The binder, a nanobody, covered a mostly helical patch on an ArsR family transcriptional regulator from the TACK group, where leucine, proline and alanine side chains lay among polar amides. All structures and binding changes described here were predicted by computation, and none was measured.

Target sequence: MDLEDILSSSCRRKIIKYLAENGPTNIMQLILGIRGKYPQTNAELQILQKEDIILDQHTGRMRIIRLNKENPNTNLVLQALKLLNSGKNKNKLQK

Starting nanobody: EVQLVESGGGLVQAGGSLRLSCVASGISIAGSILAWYRQPPGNERDWVATIMGGHLFYADSVKGRFTVSRDNAKNTLYLQMNSLEPEDTATYYCWDKRANIWGQGTLVTVSS

Predicted complex (target, then binder):
């Protein structure tokens, strides 16, 4: 997926923003924090994991979600999200 | 073959300046998203700066001291580094999103 496509979902934008602000997060805290629902949030997490933007770790009874900071595309997603939040339109992401 | 080649690194005293270059071949950097990263000795690679769609982004540690720029005619990305400190010592890498490639790196050593 292109950078623009990753950011086209409001749910994906909320997930990325929450993880940037809070760091590694338990799945239930993430769902509550973005005021989301498990089926939709889980589906979007699978997309973000396939794109290598997040890490989804199951450890015992805990499921921890974190940003994949080793992928340069993760930094680009965060930077593009800042542009969208500053009132810039998405046409700037296509350059 | 697509390549990025960094140059301009070297030994400099604290407070000094260096200008790094990243020359692309086999790909045009015009319209590309480009970034600088650095790897301090014994540490992980850290983000330094990004140029994206006419916007510039900097890590807090370099903001106000470093400037990223691009010359499309020369197919070259630059990093102007001013007020260098020993903590800036690292191998500096450029990265191109379109090709998803890294350069070989150029070493910057800042002595006190």
């Amino acid at each position: 997926m292109d950078l623009e496509d990753i950011l086209s979902s409001s749910c994906r934008r909320k997930i990325i923003k929450y993880l940037a602000e809070n760091g590694p997060t338990n799945i239930m805290q993430l769902i509550l924090g973005i005021r989301g629902k498990y089926p939709q949030t889980n589906a979007e997490l699978q997309i973000l994991q396939k794109e290598d933007i997040i890490l989804d770790q199951h450890t015992g009874r805990m499921r921890i979600i974190r940003l994949n900071k080793e992928n340069p595309n993760t930094n680009l997603v965060l930077q593009a999200l800042k542009l969208l939040n500053s009132g810039k339109n998405k046409n700037k992401l296509q350059k | 073959e697509v390549q990025l080649v960094e140059s301009g690194g070297g030994l400099v005293q604290a407070g000094g300046s260096l200008r790094l270059s990243c020359v692309a071949s086999g790909i045009s950097i015009a319209g590309s998203i480009l970034a600088w990263y650095r790897q301090p000795p014994g540490n992980e690679r850290d983000w330094v700066a990004t140029i994206m769609g006419g916007h510039l982004f900097y890590a807090d540690s370099v903001k106000g001291r470093f400037t990223v720029s691009r010359d499309n005619a020369k197919n070259t990305l630059y990093l102007q580094m001013n007020s260098l400190e020993p903590e800036d010592t690292a191998t500096y890498y450029c990265w191109d999103k379109r090709a998803n490639i890294w350069g070989q790196g150029t070493l910057v050593t800042v002595s006190s």

Residues were numbered sequentially along each chain, without an antibody scheme. At the start, binder Ile33 (CDR1), Met52 (CDR2), Trp95 and Lys97 (both CDR3) gathered around target Leu76. Binder Thr50, His55 and Phe57, all in CDR2, extended the interface over target Gln79 and Leu83. From the binder's framework, Trp47 lay against target Gln79, while Tyr37 and Trp102 met target Pro72. Each variant was built on the best design so far, called the parent, and compared with it.

## Variant 1: Met52Ile/His55Arg

The bottom line on Met52Ile/His55Arg was much poorer predicted binding. In the parent's CDR2, Met52 lay across target Leu76, Gln79 and Ala80, and His55 rested on target Leu83. The variant could not be placed reliably on the target. A branched isoleucine may have fitted badly where flexible methionine had been, but its effect could not be separated from the arginine's.

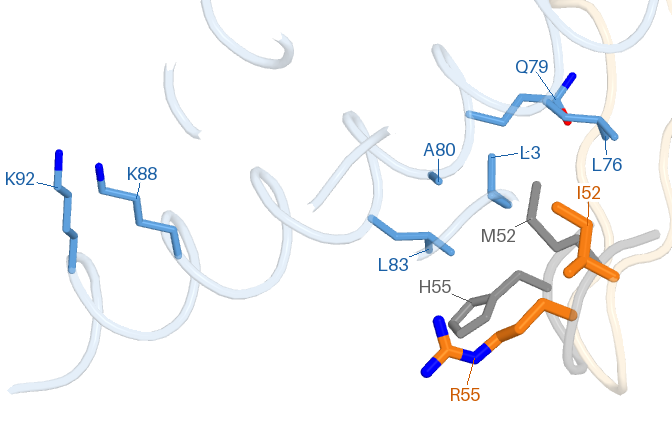
Met52Ile/His55Arg near target Leu76, Gln79, Ala80 and Leu83, with old side chains in gray, new ones in orange and target residues in blue. Each close-up shows one of several predicted models, with close polar atoms joined by dashes; the discussion ignores those that don't recur across predictions.

## Variant 2: Gly31Ser/Gly53Gln

The computation for Gly31Ser/Gly53Gln gave far weaker binding to the target. Binder Gly31 in CDR1 had only grazed target Lys95, and Gly53 in CDR2 had no lasting contact, so lost contacts offered little explanation. No dependable bound structure emerged. One of the loops may have needed glycine's small size or backbone freedom.

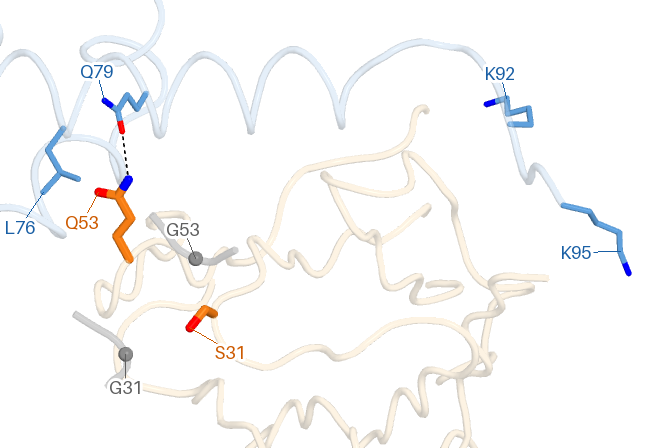
Gly31Ser/Gly53Gln with target Leu76, Gln79, Lys92 and Lys95.

## Variant 3: Met52Gly

With Met52Gly, binding was expected to decrease sharply relative to the parent. The methionine had covered target Leu76, Gln79 and Ala80, whereas glycine made no consistent contact. As a lone replacement, this suggested that a long nonpolar side chain here supplied an important part of the packing against the helix.

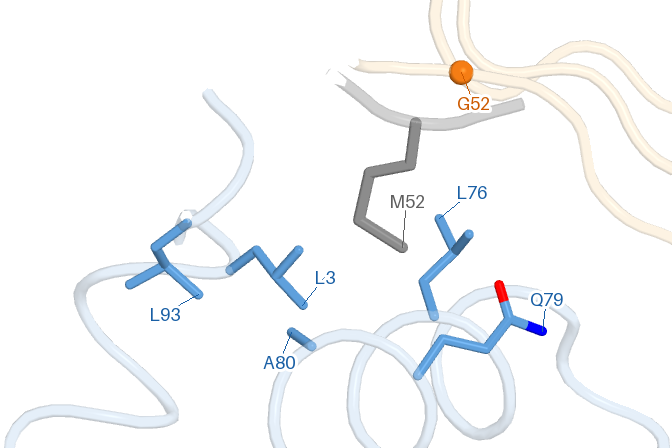
Met52Gly beside target Leu76, Gln79 and Ala80.

## Variant 4: Thr50Arg

The modelled effect of Thr50Arg on binding was strongly negative. Binder Thr50 had both packed against target Gln79 and hydrogen-bonded to it, and with arginine the nanobody's position became uncertain. A long, charged side chain probably could not fit a site suited to a compact hydroxyl-bearing one.

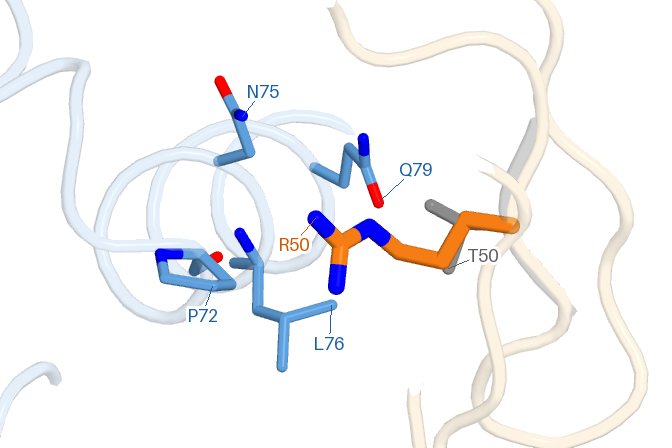
Thr50Arg laid onto the parent's pose, with target Pro72, Asn75, Leu76 and Gln79.

## Variant 5: Gly31Asp/Gly53Glu

Gly31Asp/Gly53Glu was predicted to come out far behind the parent. The glycines had offered only a glancing contact, between binder Gly31 and target Lys95, yet the acidic pair yielded no trustworthy complex. Added bulk, negative charge or an altered loop shape could each have been responsible.

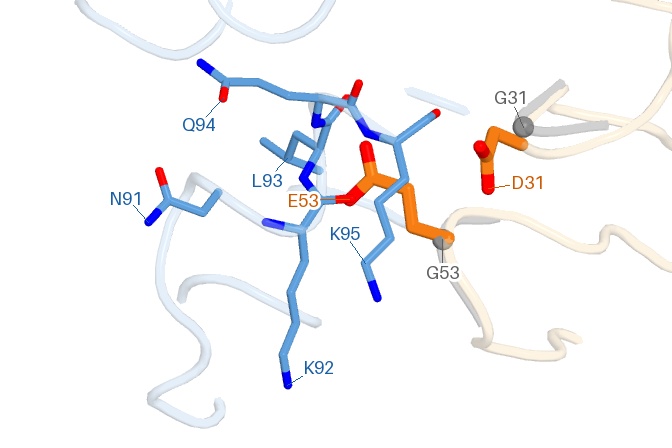
Gly31Asp/Gly53Glu laid onto the parent's pose, with target residues Asn91 through Lys95.

## Variant 6: Gly31Gln/Phe57Ser

Judged against the parent, Gly31Gln/Phe57Ser brought a reduction in computed binding. Binder Phe57 had spread its ring over target Gln79 and Leu83, while serine only brushed Gln79. Binder Gln31 found no regular partner. Loss of the ring's nonpolar surface seemed the likelier cause, although the pair did not isolate it.

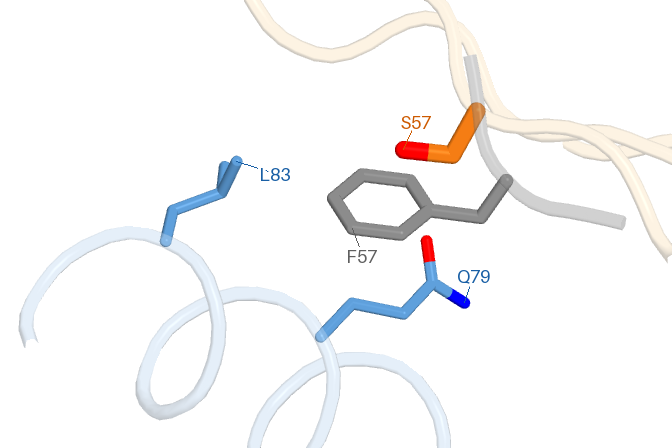
The Phe57Ser replacement with target Gln79 and Leu83.

## Variant 7: Thr50Ser

For Thr50Ser, the prediction came down to poorer binding. Serine kept the hydrogen bond to target Gln79 but no longer packed against that residue. Since serine lacks only threonine's methyl group, the site appeared to reward close nonpolar contact alongside the hydroxyl.

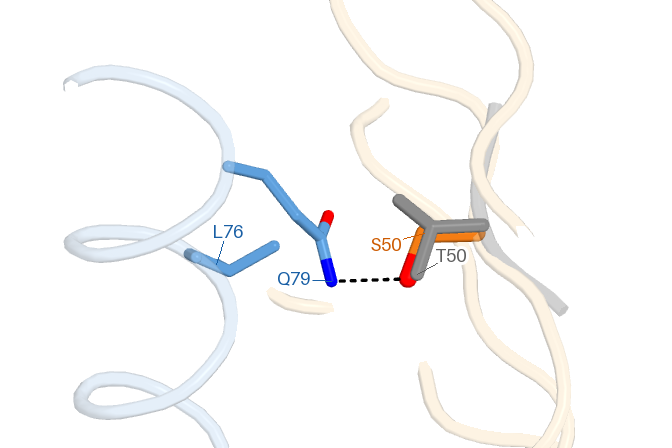
Thr50Ser next to target Leu76 and Gln79.

## Variant 8: Gly31Asp

Computed binding for Gly31Asp was essentially unaltered, and the replacement was not kept. A faint contact with target Lys95 gave way to an equally faint one with target Gln94, as suited a position at the rim. This tolerance pointed to Gly53Glu, alone or in combination, as the source of the loss in variant 5.

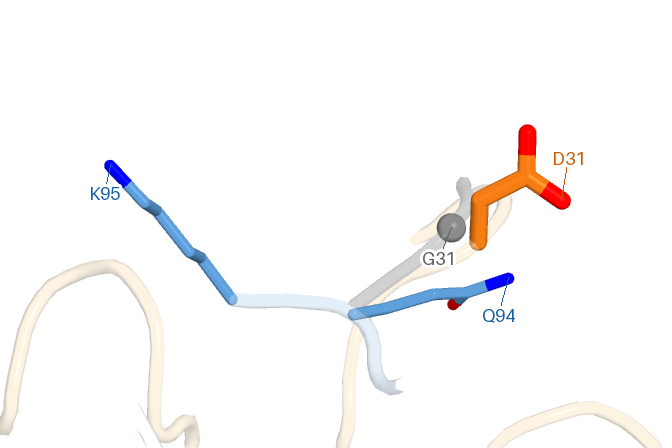
Gly31Asp near target Gln94 and Lys95.

## Variant 9: Phe57Pro

Once Phe57Pro was introduced, binding was expected to fall below that of the parent, which remained the starting design. Proline still met target Gln79 but did not reach Leu83. Elsewhere, binder Met52 lost target Ala80, while binder Trp95 gained target Asn73. The small ring probably covered too little of the helix, and its backbone constraint may also have shifted CDR2.

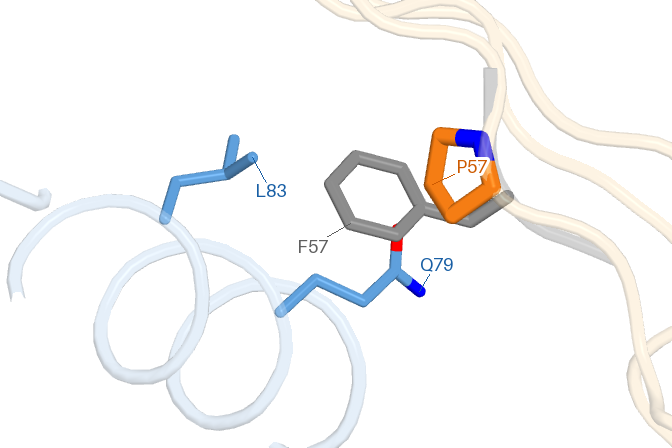
Phe57Pro with target Gln79 and Leu83.

## Variant 10: Ile33Ala/Lys97Asn

Ile33Ala/Lys97Asn had a positive effect on predicted binding, and this variant became the parent. Binder Ala33 and Asn97 both stayed against target Leu76, although the lysine's contact with target Leu3 disappeared. Binder Trp95 added packing on target Asn73. Smaller side chains, or removal of the charge, may have let CDR1 and CDR3 settle more comfortably, but neither replacement could be credited alone.

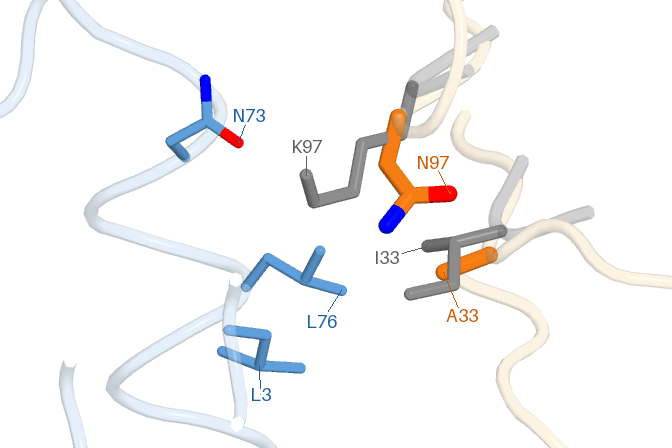
Ile33Ala/Lys97Asn with target Leu3, Asn73 and Leu76.

## Variant 11: Phe57Ile/Trp95Phe

The prediction put Phe57Ile/Trp95Phe far behind the new parent. Binder Ile57 still touched target Gln79 and Leu83, and binder Phe95 still touched target Pro72, Asn73 and Leu76, so the direct contacts did not explain the drop. Binder Ala33 lost target Leu76 as binder Thr50 gained it, and binder Tyr37 lost its hydrogen bond to target Asn75. The smaller side chains may have reached the same partners with a looser fit.

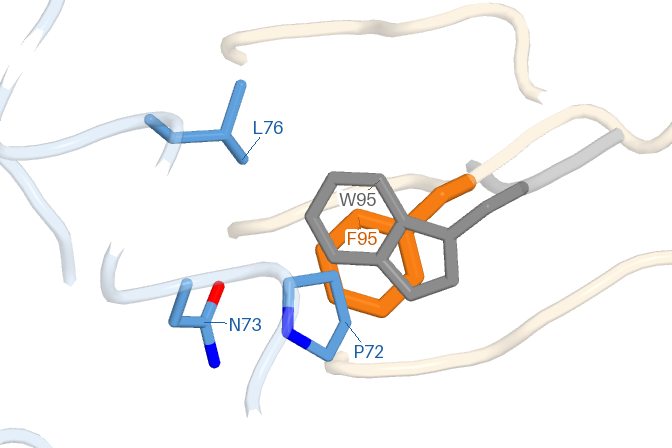
The Trp95Phe replacement with target Pro72, Asn73 and Leu76.

## Variant 12: Ala33Ile/Thr50Tyr

Against the parent, Ala33Ile/Thr50Tyr produced a large reduction in modelled binding. Binder Ala33 had contacted target Leu76, and binder Thr50 had hydrogen-bonded to target Gln79, but the variant had no convincing placement. Crowding by tyrosine would agree with the arginine result at position 50, though the restored isoleucine may have contributed.

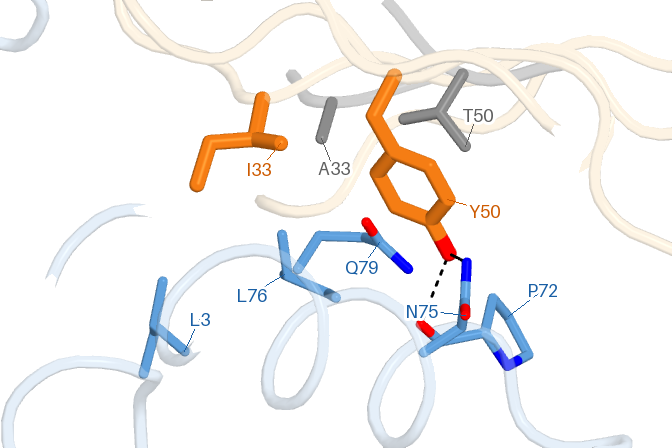
Ala33Ile/Thr50Tyr with target Pro72, Asn75, Leu76 and Gln79.

## Variant 13: Asn100Tyr

The bottom line on Asn100Tyr was improved predicted binding, and it was carried forward with Ile33Ala/Lys97Asn. In CDR3, Asn100 had scarcely reached target Asn73. Tyrosine packed against target Asn71 and Asn73 and hydrogen-bonded to the target's loop residues Asp52 and Asn71. Its ring and terminal hydroxyl apparently gave it the reach and chemistry for this polar edge.

Nearby, binder Trp95 and the backbone of binder Asn97 gained hydrogen bonds to target Asn73, and both residues came away from target Leu76. Binder Thr50 picked up that leucine, while binder Tyr37 lost its hydrogen bond to target Asn75.

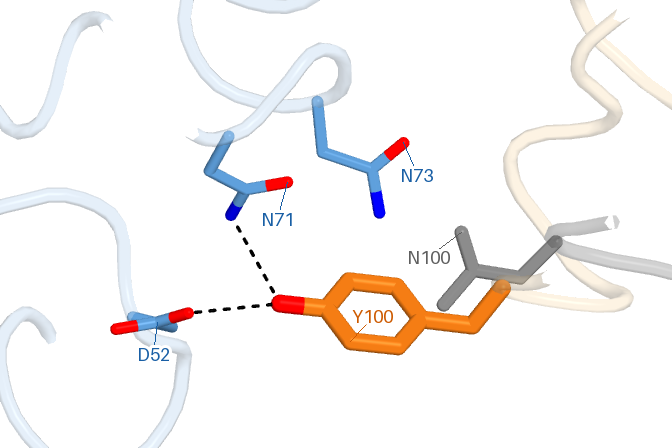
Asn100Tyr with target Asp52, Asn71 and Asn73.

## Variant 14: Phe57Thr

The computation for Phe57Thr gave weaker binding than the parent's. Threonine made only marginal contact with target Gln79 and none with Leu83, where the phenyl ring had covered both. As with serine and proline, a short side chain seemed unable to span these neighbouring turns of the helix.

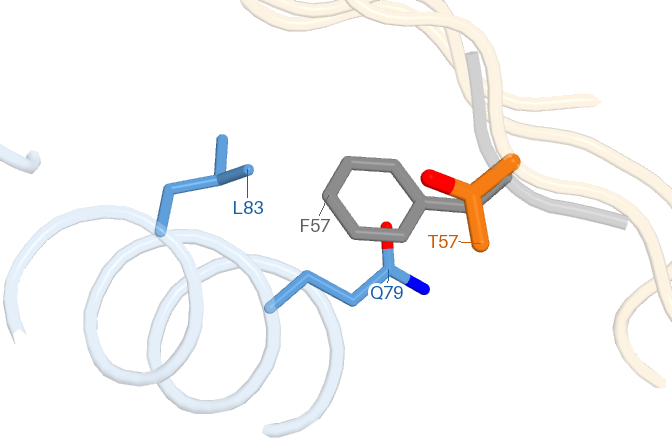
Phe57Thr beside target Gln79 and Leu83.

## Variant 15: Arg98Ser/Tyr100Met

With Arg98Ser/Tyr100Met, binding was expected to decrease greatly relative to the parent. In CDR3, Ser98 gave up arginine's slight contact with target Asp2. Binder Met100 merely skimmed target Asn73, without tyrosine's packing or its hydrogen bonds to target Asp52 and Asn71. Binder Thr50 and Met52 also lost target Leu76, and binder Trp95 lost its hydrogen bond to target Asn73.

New contacts from binder Tyr37 to target Asn75, and from binder Asn97 to target Asn73 and Leu76, evidently did not compensate. Removing the tyrosine was the more plausible cause, but it was not tested alone.

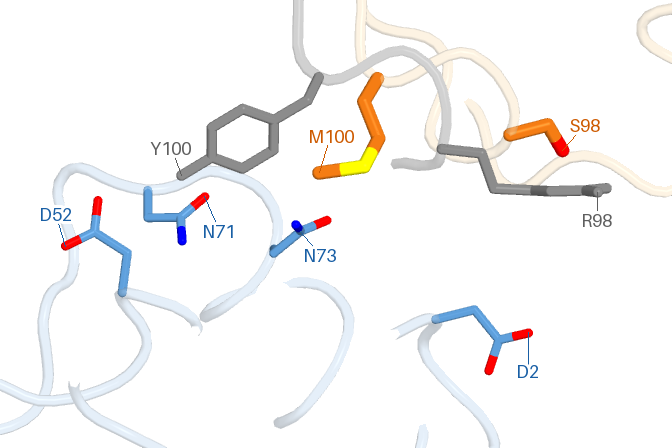
Arg98Ser/Tyr100Met with target Asp2, Asp52, Asn71 and Asn73.

## Variant 16: His55Met/Trp95Leu

The computed effect of His55Met/Trp95Leu on binding was strongly negative. In the parent, His55 met target Leu83, while Trp95 lay against target Pro72 and Asn73 and hydrogen-bonded to the latter. The variant's bound arrangement was too uncertain to interpret. Leucine lacks tryptophan's broad face and ring NH, which may have mattered, although the methionine could have shared the blame.

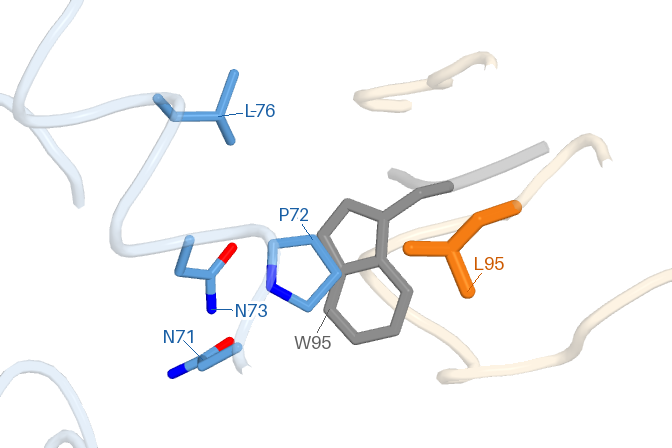
The Trp95Leu replacement with target Asn71, Pro72, Asn73 and Leu76.

## Variant 17: Ala33Ile/His55Tyr

Ala33Ile/His55Tyr was predicted to come out far behind the parent. Binder Ile33 kept target Leu76 and binder Tyr55 kept target Leu83, but binder Trp95 stopped packing against target Asn73. That small change did not readily account for so large a loss. Extra bulk at either position may have disturbed how the nanobody sat on the helix.

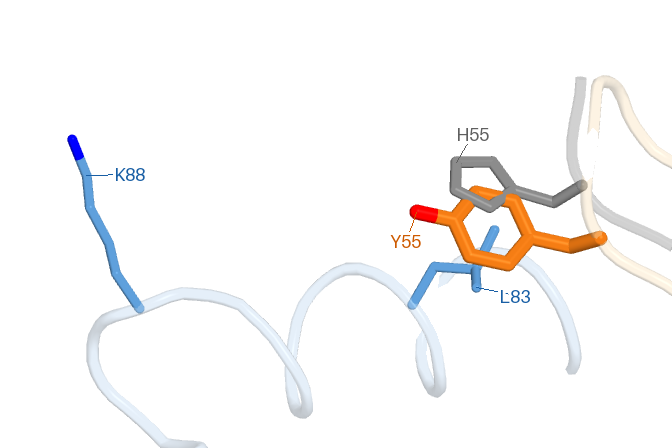
The His55Tyr replacement with target Leu83 and Lys88.

## Variant 18: Asn97Gln

Judged against the parent, Asn97Gln reduced predicted binding and was set aside. Glutamine retained asparagine's contact with target Leu3 and its backbone hydrogen bond to target Asn73. It added packing on target Asn73 and Leu76 and a hydrogen bond to the backbone of target Met1. These gains left the result unexplained, though ordering a longer side chain against a chain end may have carried a cost.

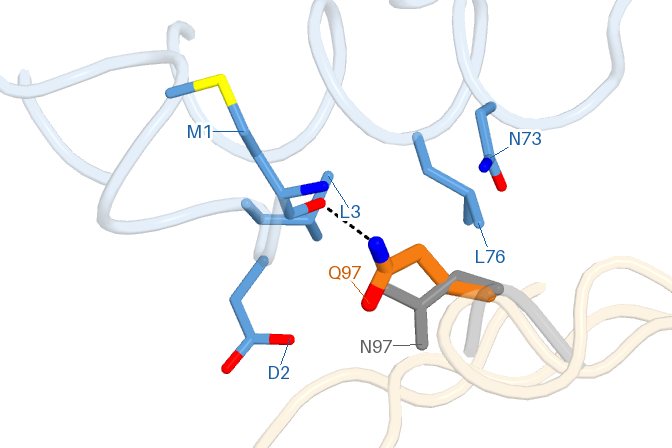
Asn97Gln with target Met1, Leu3, Asn73 and Leu76.

## The resulting design

The best design was variant 13, which carried Ile33Ala/Lys97Asn/Asn100Tyr. Its predicted binding was far better than that of the starting nanobody, and its interface was modelled with confidence.

Final sequence: EVQLVESGGGLVQAGGSLRLSCVASGISIAGSALAWYRQPPGNERDWVATIMGGHLFYADSVKGRFTVSRDNAKNTLYLQMNSLEPEDTATYYCWDNRAYIWGQGTLVTVSS

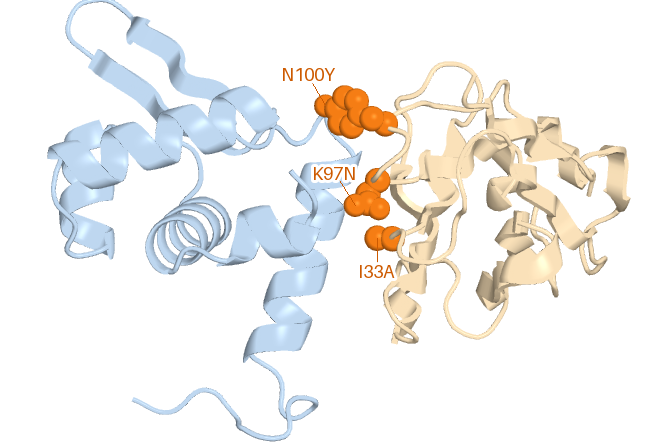
The whole final complex, with the target in pale blue, the binder in pale orange and the Ile33Ala/Lys97Asn/Asn100Tyr side chains as orange spheres.

## What the target wanted from a binder

The predictions favored close coverage of target Leu76, Gln79, Ala80 and Leu83. On the binder, that meant a flexible nonpolar methionine at 52, a broad phenyl ring at 57, and a compact threonine at 50 that could both pack and hydrogen-bond. Around target Pro72 and the polar Asp52, Asn71 and Asn73, they favored aromatic side chains able to hydrogen-bond, namely binder Tyr100 and, on evidence from paired replacements only, Trp95. The binder's framework residues Tyr37, Trp47 and Trp102 completed the interface but were never varied.

Binder Ala33 and Asn97 were favored as a pair, and position 31 tolerated aspartate. Keeping binder Gly53 and His55 looked prudent, although neither was replaced alone. The predictions argued against removing the side chain at binder position 52, shortening it at 57, trimming or greatly enlarging it at 50, and lengthening asparagine to glutamine at 97, where added contacts came with weaker computed binding.